# A minibinder against a RelE/ParE family toxin

We start with a helical minibinder of 81 residues, which lays its first and third helices against a RelE/ParE family toxin from a type II toxin-antitoxin system. Every structure and binding outcome here is a computer prediction, with nothing measured.

The target: MKVIALPEVREYLMELIQILYKKEYFGFEENAQKYVEELIFDIKNNLPLKLNKPAPPYFDRYGKKMLYATFRKNKATQWYVFFNVYQKDGEMIFIIRYISNNHVTAQYL

The starting binder: GPEPEDFGDDPAEAALNIDDYTIDQYDSGADKKYVRSFAERAVKYLQNEYKKLKKEGDEEEAGWLEIALSGIQEVLEELSQ

Structure prediction before any mutation:
């Protein structure tokens, strides 16, 4: 099984470290980096095992007939990962097209 | 405890926070009667907000409410087992 994020999603995740640090969610940049690295690790290893649901039609703008899965990070933050699943040569490939969290209007958390 | 109406002014963010709170209460072992009661009130509240958003054509906000409702309903299903 492979989990692949589109370039835009990868760029967001890399930028998220700086955003979390600048917004003072973490006192040190290393802690923001650890948070994002743990999130990426969780998604990469566990996305194939997560219960998934059809994405609402609005999200078709990021990919047709996507699924989404929820990753809970700490008691205050829930991440939503939107993806498609393809099967090639007996291998399942998960392509992540969009990611957001429960603070959608607060932009980054 | 809080009421669904207390989770903020932005419909999508409030809905997602209600969902997160409901899941957190369930997973952390809060009283099951409380979690069920809150989740049922949350569903009624959010279904009403969803109807308003659909009437106004706010498809993005409505999409996020669908996600929140699905999460809360999942907790209700877990409580019925």
């Amino acid at each position: 099984m492979k989990v692949i994020a589109l370039p835009e999603v990868r760029e967001y995740l890399m930028e998220l470290i700086q955003i979390l640090y600048k917004k003072e969610y973490f006192g040190f940049e290393e802690n923001a980096q650890k948070y994002v690295e743990e999130l990426i690790f969780d998604i990469k290893n566990n996305l194939p095992l997560k219960l998934n649901k059809p994405a609402p039609p609005y999200f078709d703008r990021y990919g047709k007939k996507m699924l989404y899965a929820t990753f809970r990070k700490n008691k205050a933050t829930q991440w939503y990962v939107f993806f498609n699943v393809y099967q090639k040569d007996g291998e399942m490939i998960f392509i992540i097209r969009y990611i957001s969290n429960n603070h959608v209007t607060a932009q980054y958390l | 405890g809080p009421e669904p109406e207390d989770f903020g002014d932005d419909p999508a963010e409030a809905a997602l926070n209600i969902d997160d709170y409901t899941i957190d209460q369930y997973d952390s072992g809060a009283d099951k009667k409380y979690v069920r009661s809150f989740a049922e009130r949350a569903v009624k509240y959010l279904q009403n907000e969803y109807k308003k958003l659909k009437k106004e054509g706010d498809e993005e906000e409505a999409g996020w409410l669908e996600i929140a409702l699905s999460g809360i309903q999942e907790v209700l299903e877990e409580l019925s087992q």

The binder's first helix is largely polar at the interface, with Asp20 and Asp24 pairing with the target's Arg72. From the third helix, Trp64 and Ile67 settle onto an aromatic patch formed by the target's Phe59, Tyr80 and Phe82. In each round, we edit the best design so far and compare the variant with it.

## Round 1: Asp10 to Asn, Leu16 to Met, Glu74 to Val

The binder's Asp10 lies in a loop, with no steady partner. Leu16 rests on the target's Tyr80, Asn102 and Val104, and Glu74 forms a salt bridge with target Lys53.

This variant is predicted to engage the target less strongly than the start. It has no reliable pose, so we cannot read its contacts. Valine cannot keep the salt bridge, which may be part of the cost.

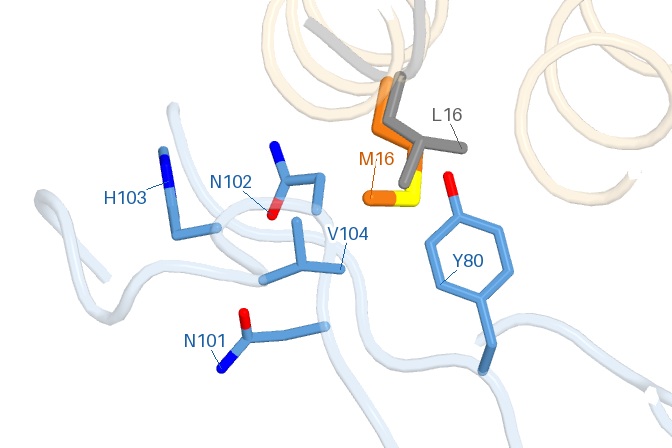
Leu16 to Met near target Tyr80, Asn102 and Val104, with the old side chain gray, the new one orange and target residues blue. Here and below, any dashes link polar atoms that lie close in one sampled model; only those that persist from model to model count as bonds in the text.

## Round 2: Asp10 to Ser, Asp19 to Met, Ala30 to Ser

Asp19, on the first helix, hydrogen-bonds to target Gln78. The other two are loop residues without lasting target contacts.

With these edits, the modelled grip is about the same, so we keep the start. Met19 leans on target Tyr80, and binder Glu13 gains a hydrogen bond to target His103. The new contacts may simply offset the lost one.

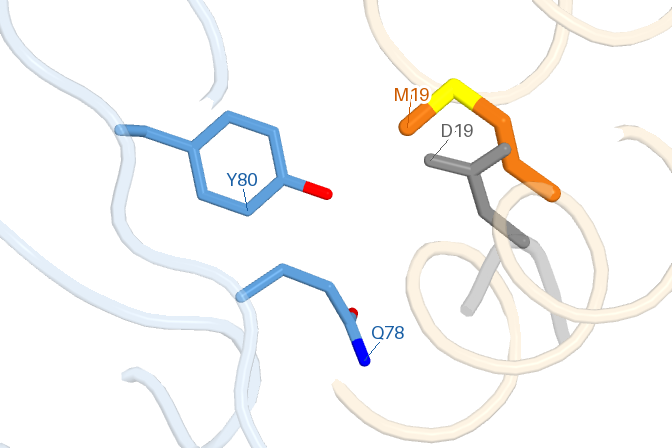
Asp19 to Met, with target Gln78 and Tyr80.

## Round 3: Ala12 to Ile, Glu59 to Arg, Ile67 to Leu

Ala12 has no steady partner, and Glu59 only grazes target Tyr58. Ile67 sits among the target's Pro56, Phe59, Tyr68, Tyr80 and Phe82.

The edited binder is expected to hold the target less firmly. Ile12 reaches target Thr105, but Leu67 loses Pro56. Binder Glu13 also comes off target His103, and binder Glu60 loses its hydrogen bond to Tyr58. Leucine branches farther from the backbone than isoleucine and may fit less well, though we cannot separate the edits.

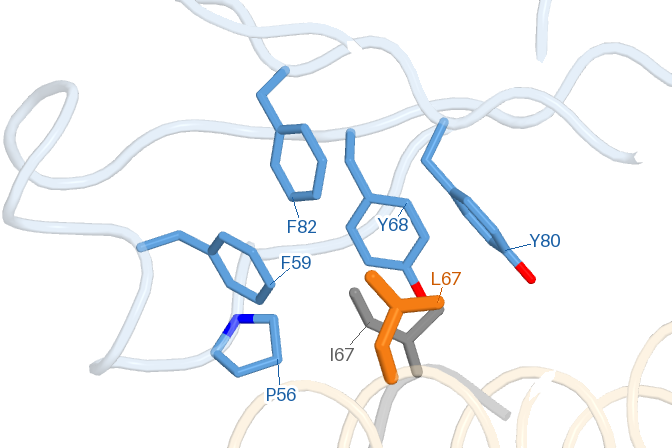
Ile67 to Leu, among target Pro56, Phe59, Tyr68, Tyr80 and Phe82.

## Round 4: Ala12 to Trp, Trp64 to Met, Glu74 to Asp

Ala12 is unengaged, Glu74 pairs with target Lys53, and Trp64 spreads across the target's Phe59, Tyr80, Phe82, Ser100 and Val104.

Predicted binding drops sharply, and no dependable pose emerges. A slender methionine probably cannot cover the surface that tryptophan's rings do, and the added bulk at position 12 could also interfere.

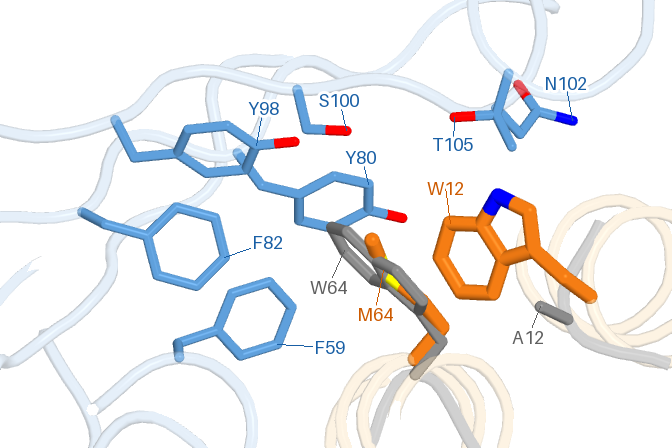
Trp64 to Met and Ala12 to Trp, with target residues including Phe59, Tyr80, Phe82 and Thr105.

## Round 5: Asp10 to His, Leu16 to Lys, Ser70 to Trp

Alongside the loop's Asp10, we change Leu16, which lies against target Tyr80, Asn102 and Val104, and Ser70, which hydrogen-bonds to target Lys53.

The variant is computed to engage the target less strongly than the best design so far. Its placement is uncertain. A charge beside target Tyr80 and Val104 could be costly, as could a large ring in place of serine.

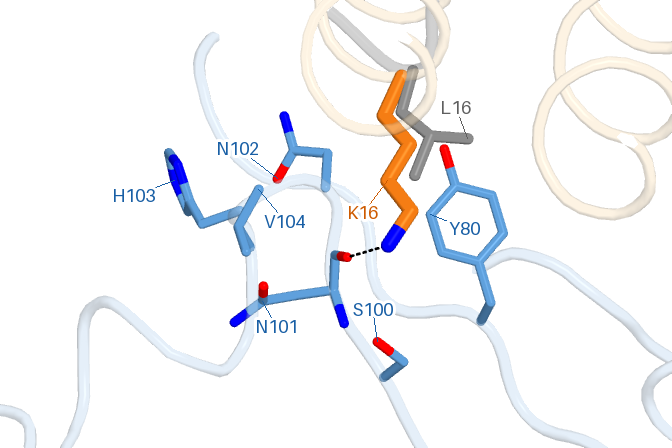
Leu16 to Lys, near target Tyr80, Asn102 and Val104.

## Round 6: Asn17 to Tyr, Asp20 to Thr, Ser70 to Met

All three make polar links: Asn17 to target Asn102, Asp20 to target Arg72, and Ser70 to target Lys53.

With these edits, the binder's predicted grip is about the same, and we carry none forward. Tyr17 hydrogen-bonds to target His103. Thr20 meets target Ala76 and Gln78 and bonds to Asn102, while Met70 lies against target Lys53, Pro56 and Tyr68. Binder Asp27 picks up a salt bridge to Arg72, which suggests that Asp20's charge is replaceable.

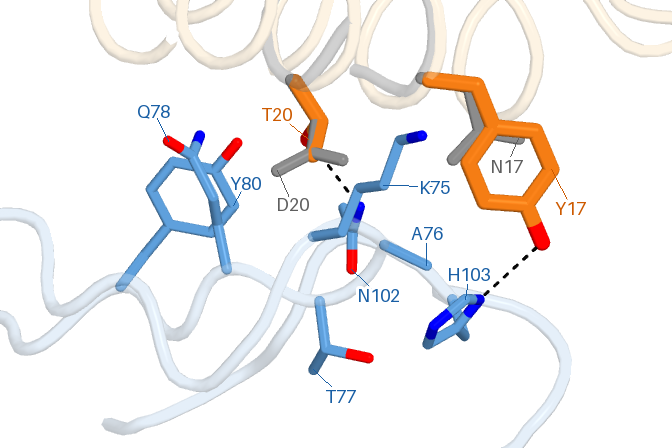
Asp20 to Thr and Asn17 to Tyr, near target Ala76, Gln78, Asn102 and His103.

## Round 7: Gly63 to Val

Gly63, on the third helix, just brushes the target's Pro56 and Phe59.

With valine, the binder is predicted to hold the target less firmly. There is no trustworthy pose, but here a single edit is responsible. Valine's branched side chain may be too wide for the gap.

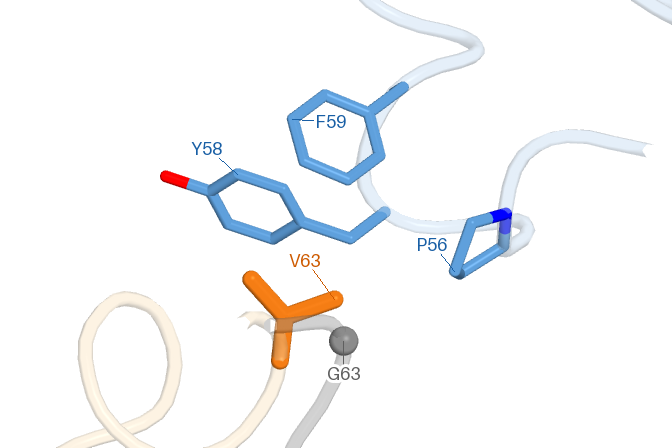
Gly63 to Val, beside target Pro56, Tyr58 and Phe59.

## Round 8: Glu13 to Asp, Asp24 to Ala, Glu60 to Ile

Glu13 rests on target His103, Asp24 forms salt bridges with target Arg72 and Lys75, and Glu60 lies against target Tyr58 and hydrogen-bonds to it.

Computed binding falls steeply, leaving no clear pose. Shortening one acid and removing two others plausibly weakens polar anchors on both helices, but we cannot say which matters most.

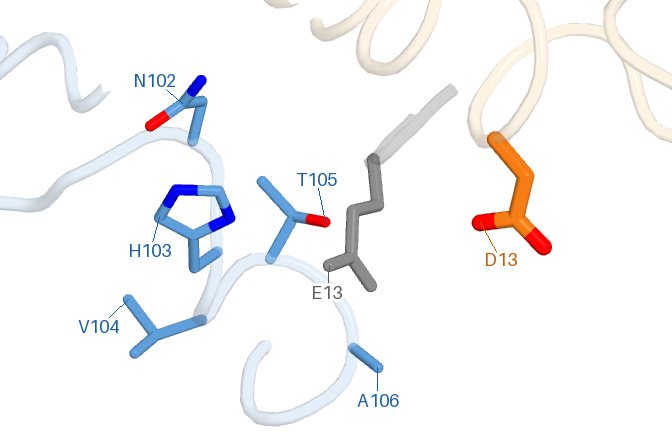
Glu13 to Asp, with the target stretch from Asn102 to Ala106.

## Round 9: Asp10 to Ser, Asp24 to Glu, Trp64 to Phe

Asp10 has no regular contact, Asp24 pairs with target Arg72 and Lys75, and Trp64 covers the aromatic patch.

This variant is predicted to engage the target about as strongly as the start, which we keep. Glu24 retains only Arg72. Phe64 holds target Phe59, Ser100 and Val104 but leaves Tyr80 and Phe82. Elsewhere, hydrogen bonds appear on the binder's first helix and disappear on its third. A smaller aromatic ring seems tolerable, at least in this company.

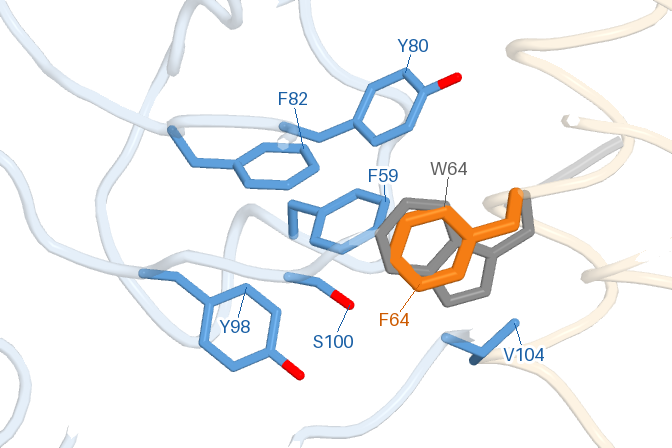
Trp64 to Phe, with target Phe59, Tyr80, Phe82, Ser100 and Val104.

## Round 10: Glu59 to Tyr

Glu59 sits on the third helix, in marginal contact with target Tyr58.

With tyrosine, the expected grip is essentially unchanged, so the start stays. The new ring also only skims Tyr58, suggesting that this position is too peripheral to add much.

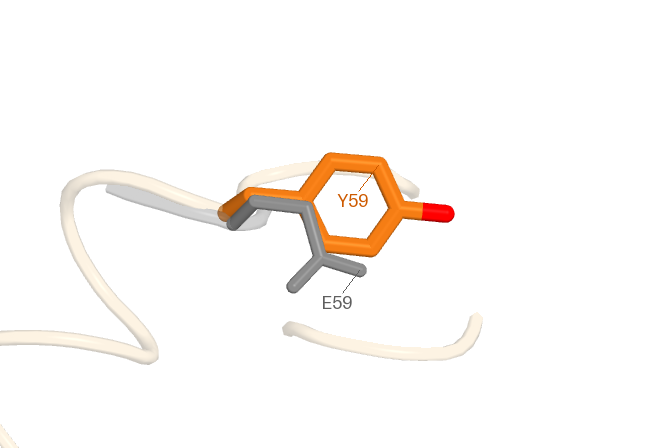
Glu59 to Tyr, with no target residue near enough to draw.

## Round 11: Asn17 to Thr, Asp20 to Ile, Gly63 to Ala

Asn17 hydrogen-bonds to target Asn102, Asp20 pairs with target Arg72, and Gly63 hardly reaches target Pro56 and Phe59.

With these edits, the binder is predicted to hold the target far more firmly. This becomes the best design so far, and we carry all three forward.

Thr17 makes no steady contact. Ile20 nestles against target Ala76, Gln78 and Asn102, while binder Asp27 again takes up Arg72 and binder Glu13 hydrogen-bonds to target His103. Ala63 fits against target Pro56, Tyr58 and Phe59. Its methyl group plausibly fills a gap too tight for valine, and alanine favors a helix more than glycine does. Still, no edit can take the credit alone.

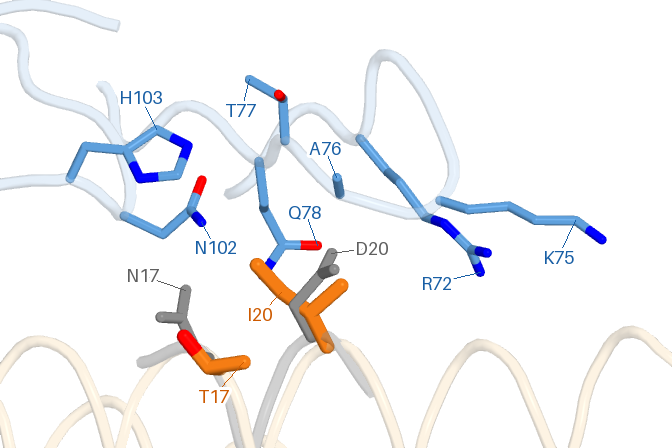
Asp20 to Ile and Asn17 to Thr, near target Arg72, Ala76, Gln78 and Asn102.

## Round 12: Glu74 to Asp

In this design, Glu74 lies against target Lys53 and forms a salt bridge with it.

Predicted binding rises, and Asp74 joins the best design so far. The salt bridge survives while the packing goes, so the contacts do not explain the gain. Perhaps the shorter side chain gives up less freedom on pairing. Notice that this edit is also part of round 4, where its companions probably account for the loss.

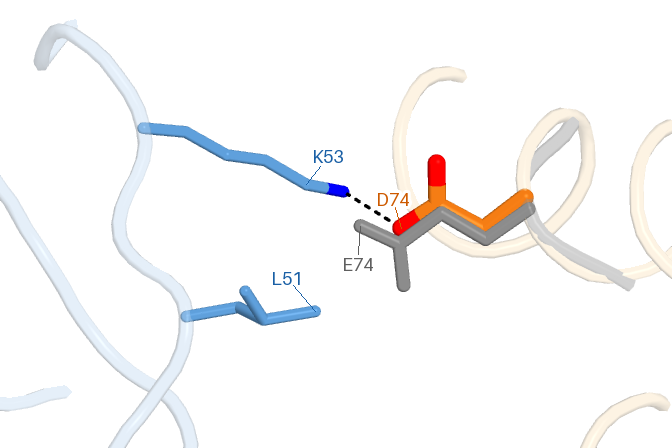
Glu74 to Asp, with target Leu51 and Lys53.

## Round 13: Glu13 to Leu

Glu13 now both rests on target His103 and hydrogen-bonds to it.

The leucine variant is modelled as engaging the target far less strongly than the best design so far. Leu13 scarcely meets target Asn102 and His103, and binder Leu16 slips off target Tyr80. This target loop appears to need a polar partner, which may also steady the neighboring packing.

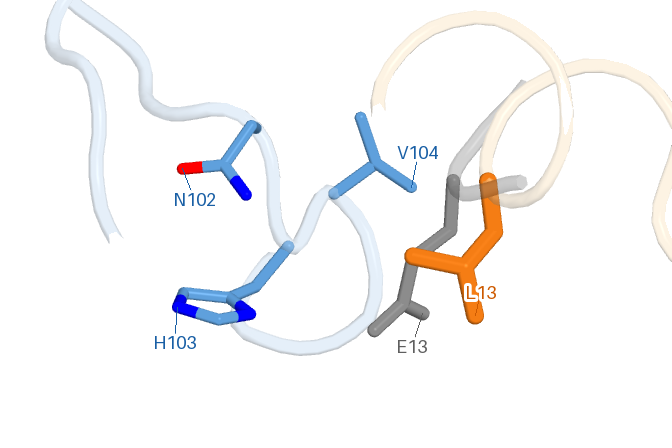
Glu13 to Leu, beside target Asn102, His103 and Val104.

## Round 14: Asp19 to Val

In the best design so far, Asp19 makes only glancing contact with target Gln78 and Tyr80.

With valine, the computed grip is far worse, and the pose is unresolved. Such faint contacts do not explain this. Methionine is tolerated here in round 2, albeit in a different background, so valine's shape or its poor fit in helices may matter more than the lost charge.

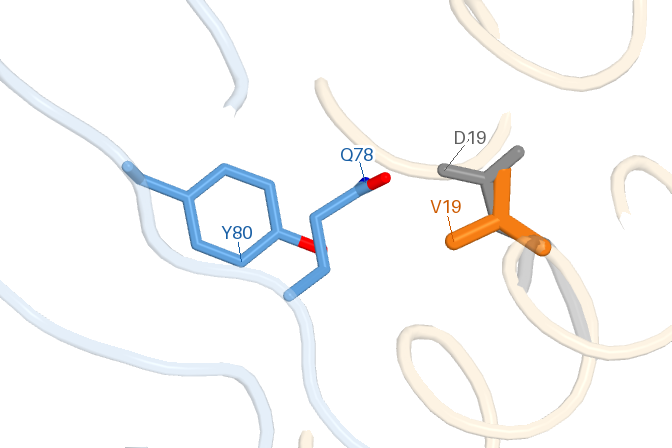
Asp19 to Val, laid onto the earlier design's pose, with target Gln78 and Tyr80.

## Round 15: Glu13 to Gln, Ile23 to Phe, Trp64 to His

Glu13 bonds to target His103, Ile23 lightly touches target Arg72 and Gln78, and Trp64 spans the aromatic patch.

The edited binder is expected to hold the target much less firmly. Gln13 bonds to the backbone of His103. Phe23 leans on Arg72, which loses its salt bridge to binder Asp27. His64 keeps only target Phe59 and Val104. Given that phenylalanine is tolerated, histidine's smaller, more polar ring is a suspect, though the other edits may contribute.

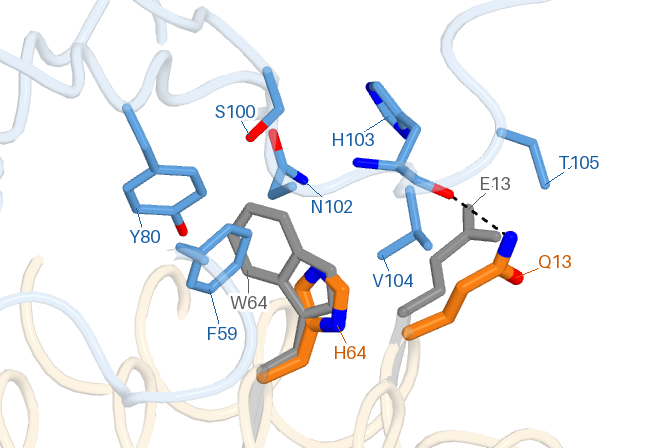
Trp64 to His and Glu13 to Gln, near target Phe59, Tyr80, His103 and Val104.

## Round 16: Ile23 to Asp, Glu60 to Val, Ala63 to Gln

Ile23 grazes target Arg72 and Gln78, Glu60 hydrogen-bonds to target Tyr58, and Ala63 tucks against target Pro56, Tyr58 and Phe59.

Predicted binding drops a long way, with no convincing pose. Glutamine may overfill the space at position 63, and valine at 60 cannot supply the side-chain hydrogen bond. Each edit's share remains unknown.

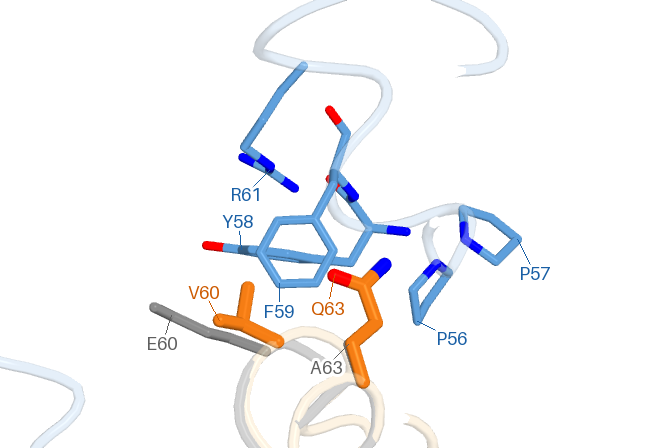
Ala63 to Gln and Glu60 to Val, laid onto the earlier design's pose, near target Pro56, Tyr58 and Phe59.

## What this target wants from a binder

The best design overall comes from round 12, with predicted binding far stronger than the start's. It carries Asn17 to Thr, Asp20 to Ile, Gly63 to Ala and Glu74 to Asp.

Its sequence: GPEPEDFGDDPAEAALTIDIYTIDQYDSGADKKYVRSFAERAVKYLQNEYKKLKKEGDEEEAAWLEIALSGIQDVLEELSQ

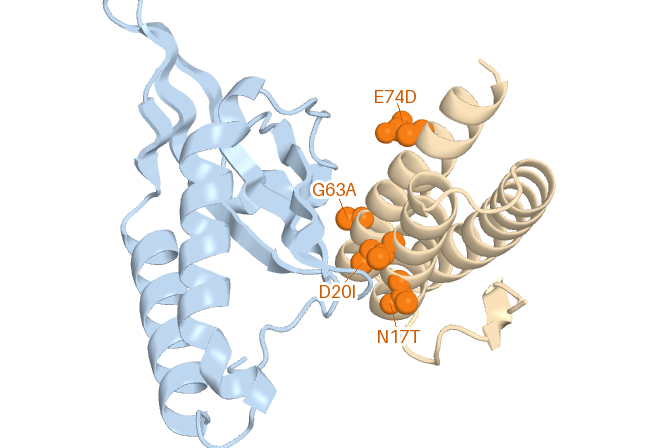
The whole final complex, with the target pale blue, the binder pale orange and side chains that differ from the start as orange spheres.

The predictions favor a nonpolar center on the binder: a large aromatic at 64 and isoleucine at 67 over the target's aromatic patch, with a small alanine at 63. Leu16 and Ile20 extend that packing along the first helix.

Around this center, they favor acidic side chains: Glu13 for target His103, Asp24 and Asp27 for target Arg72, Glu60 for target Tyr58, and the short Asp74, alongside polar Ser70, for target Lys53.

The clearest things to avoid, each predicted to weaken binding on its own, are leucine at 13 and valine at 19 or 63. More tentatively, since they come from combined edits, the predictions also disfavor methionine or lysine at 16, glutamine at 63, and methionine or histidine at 64.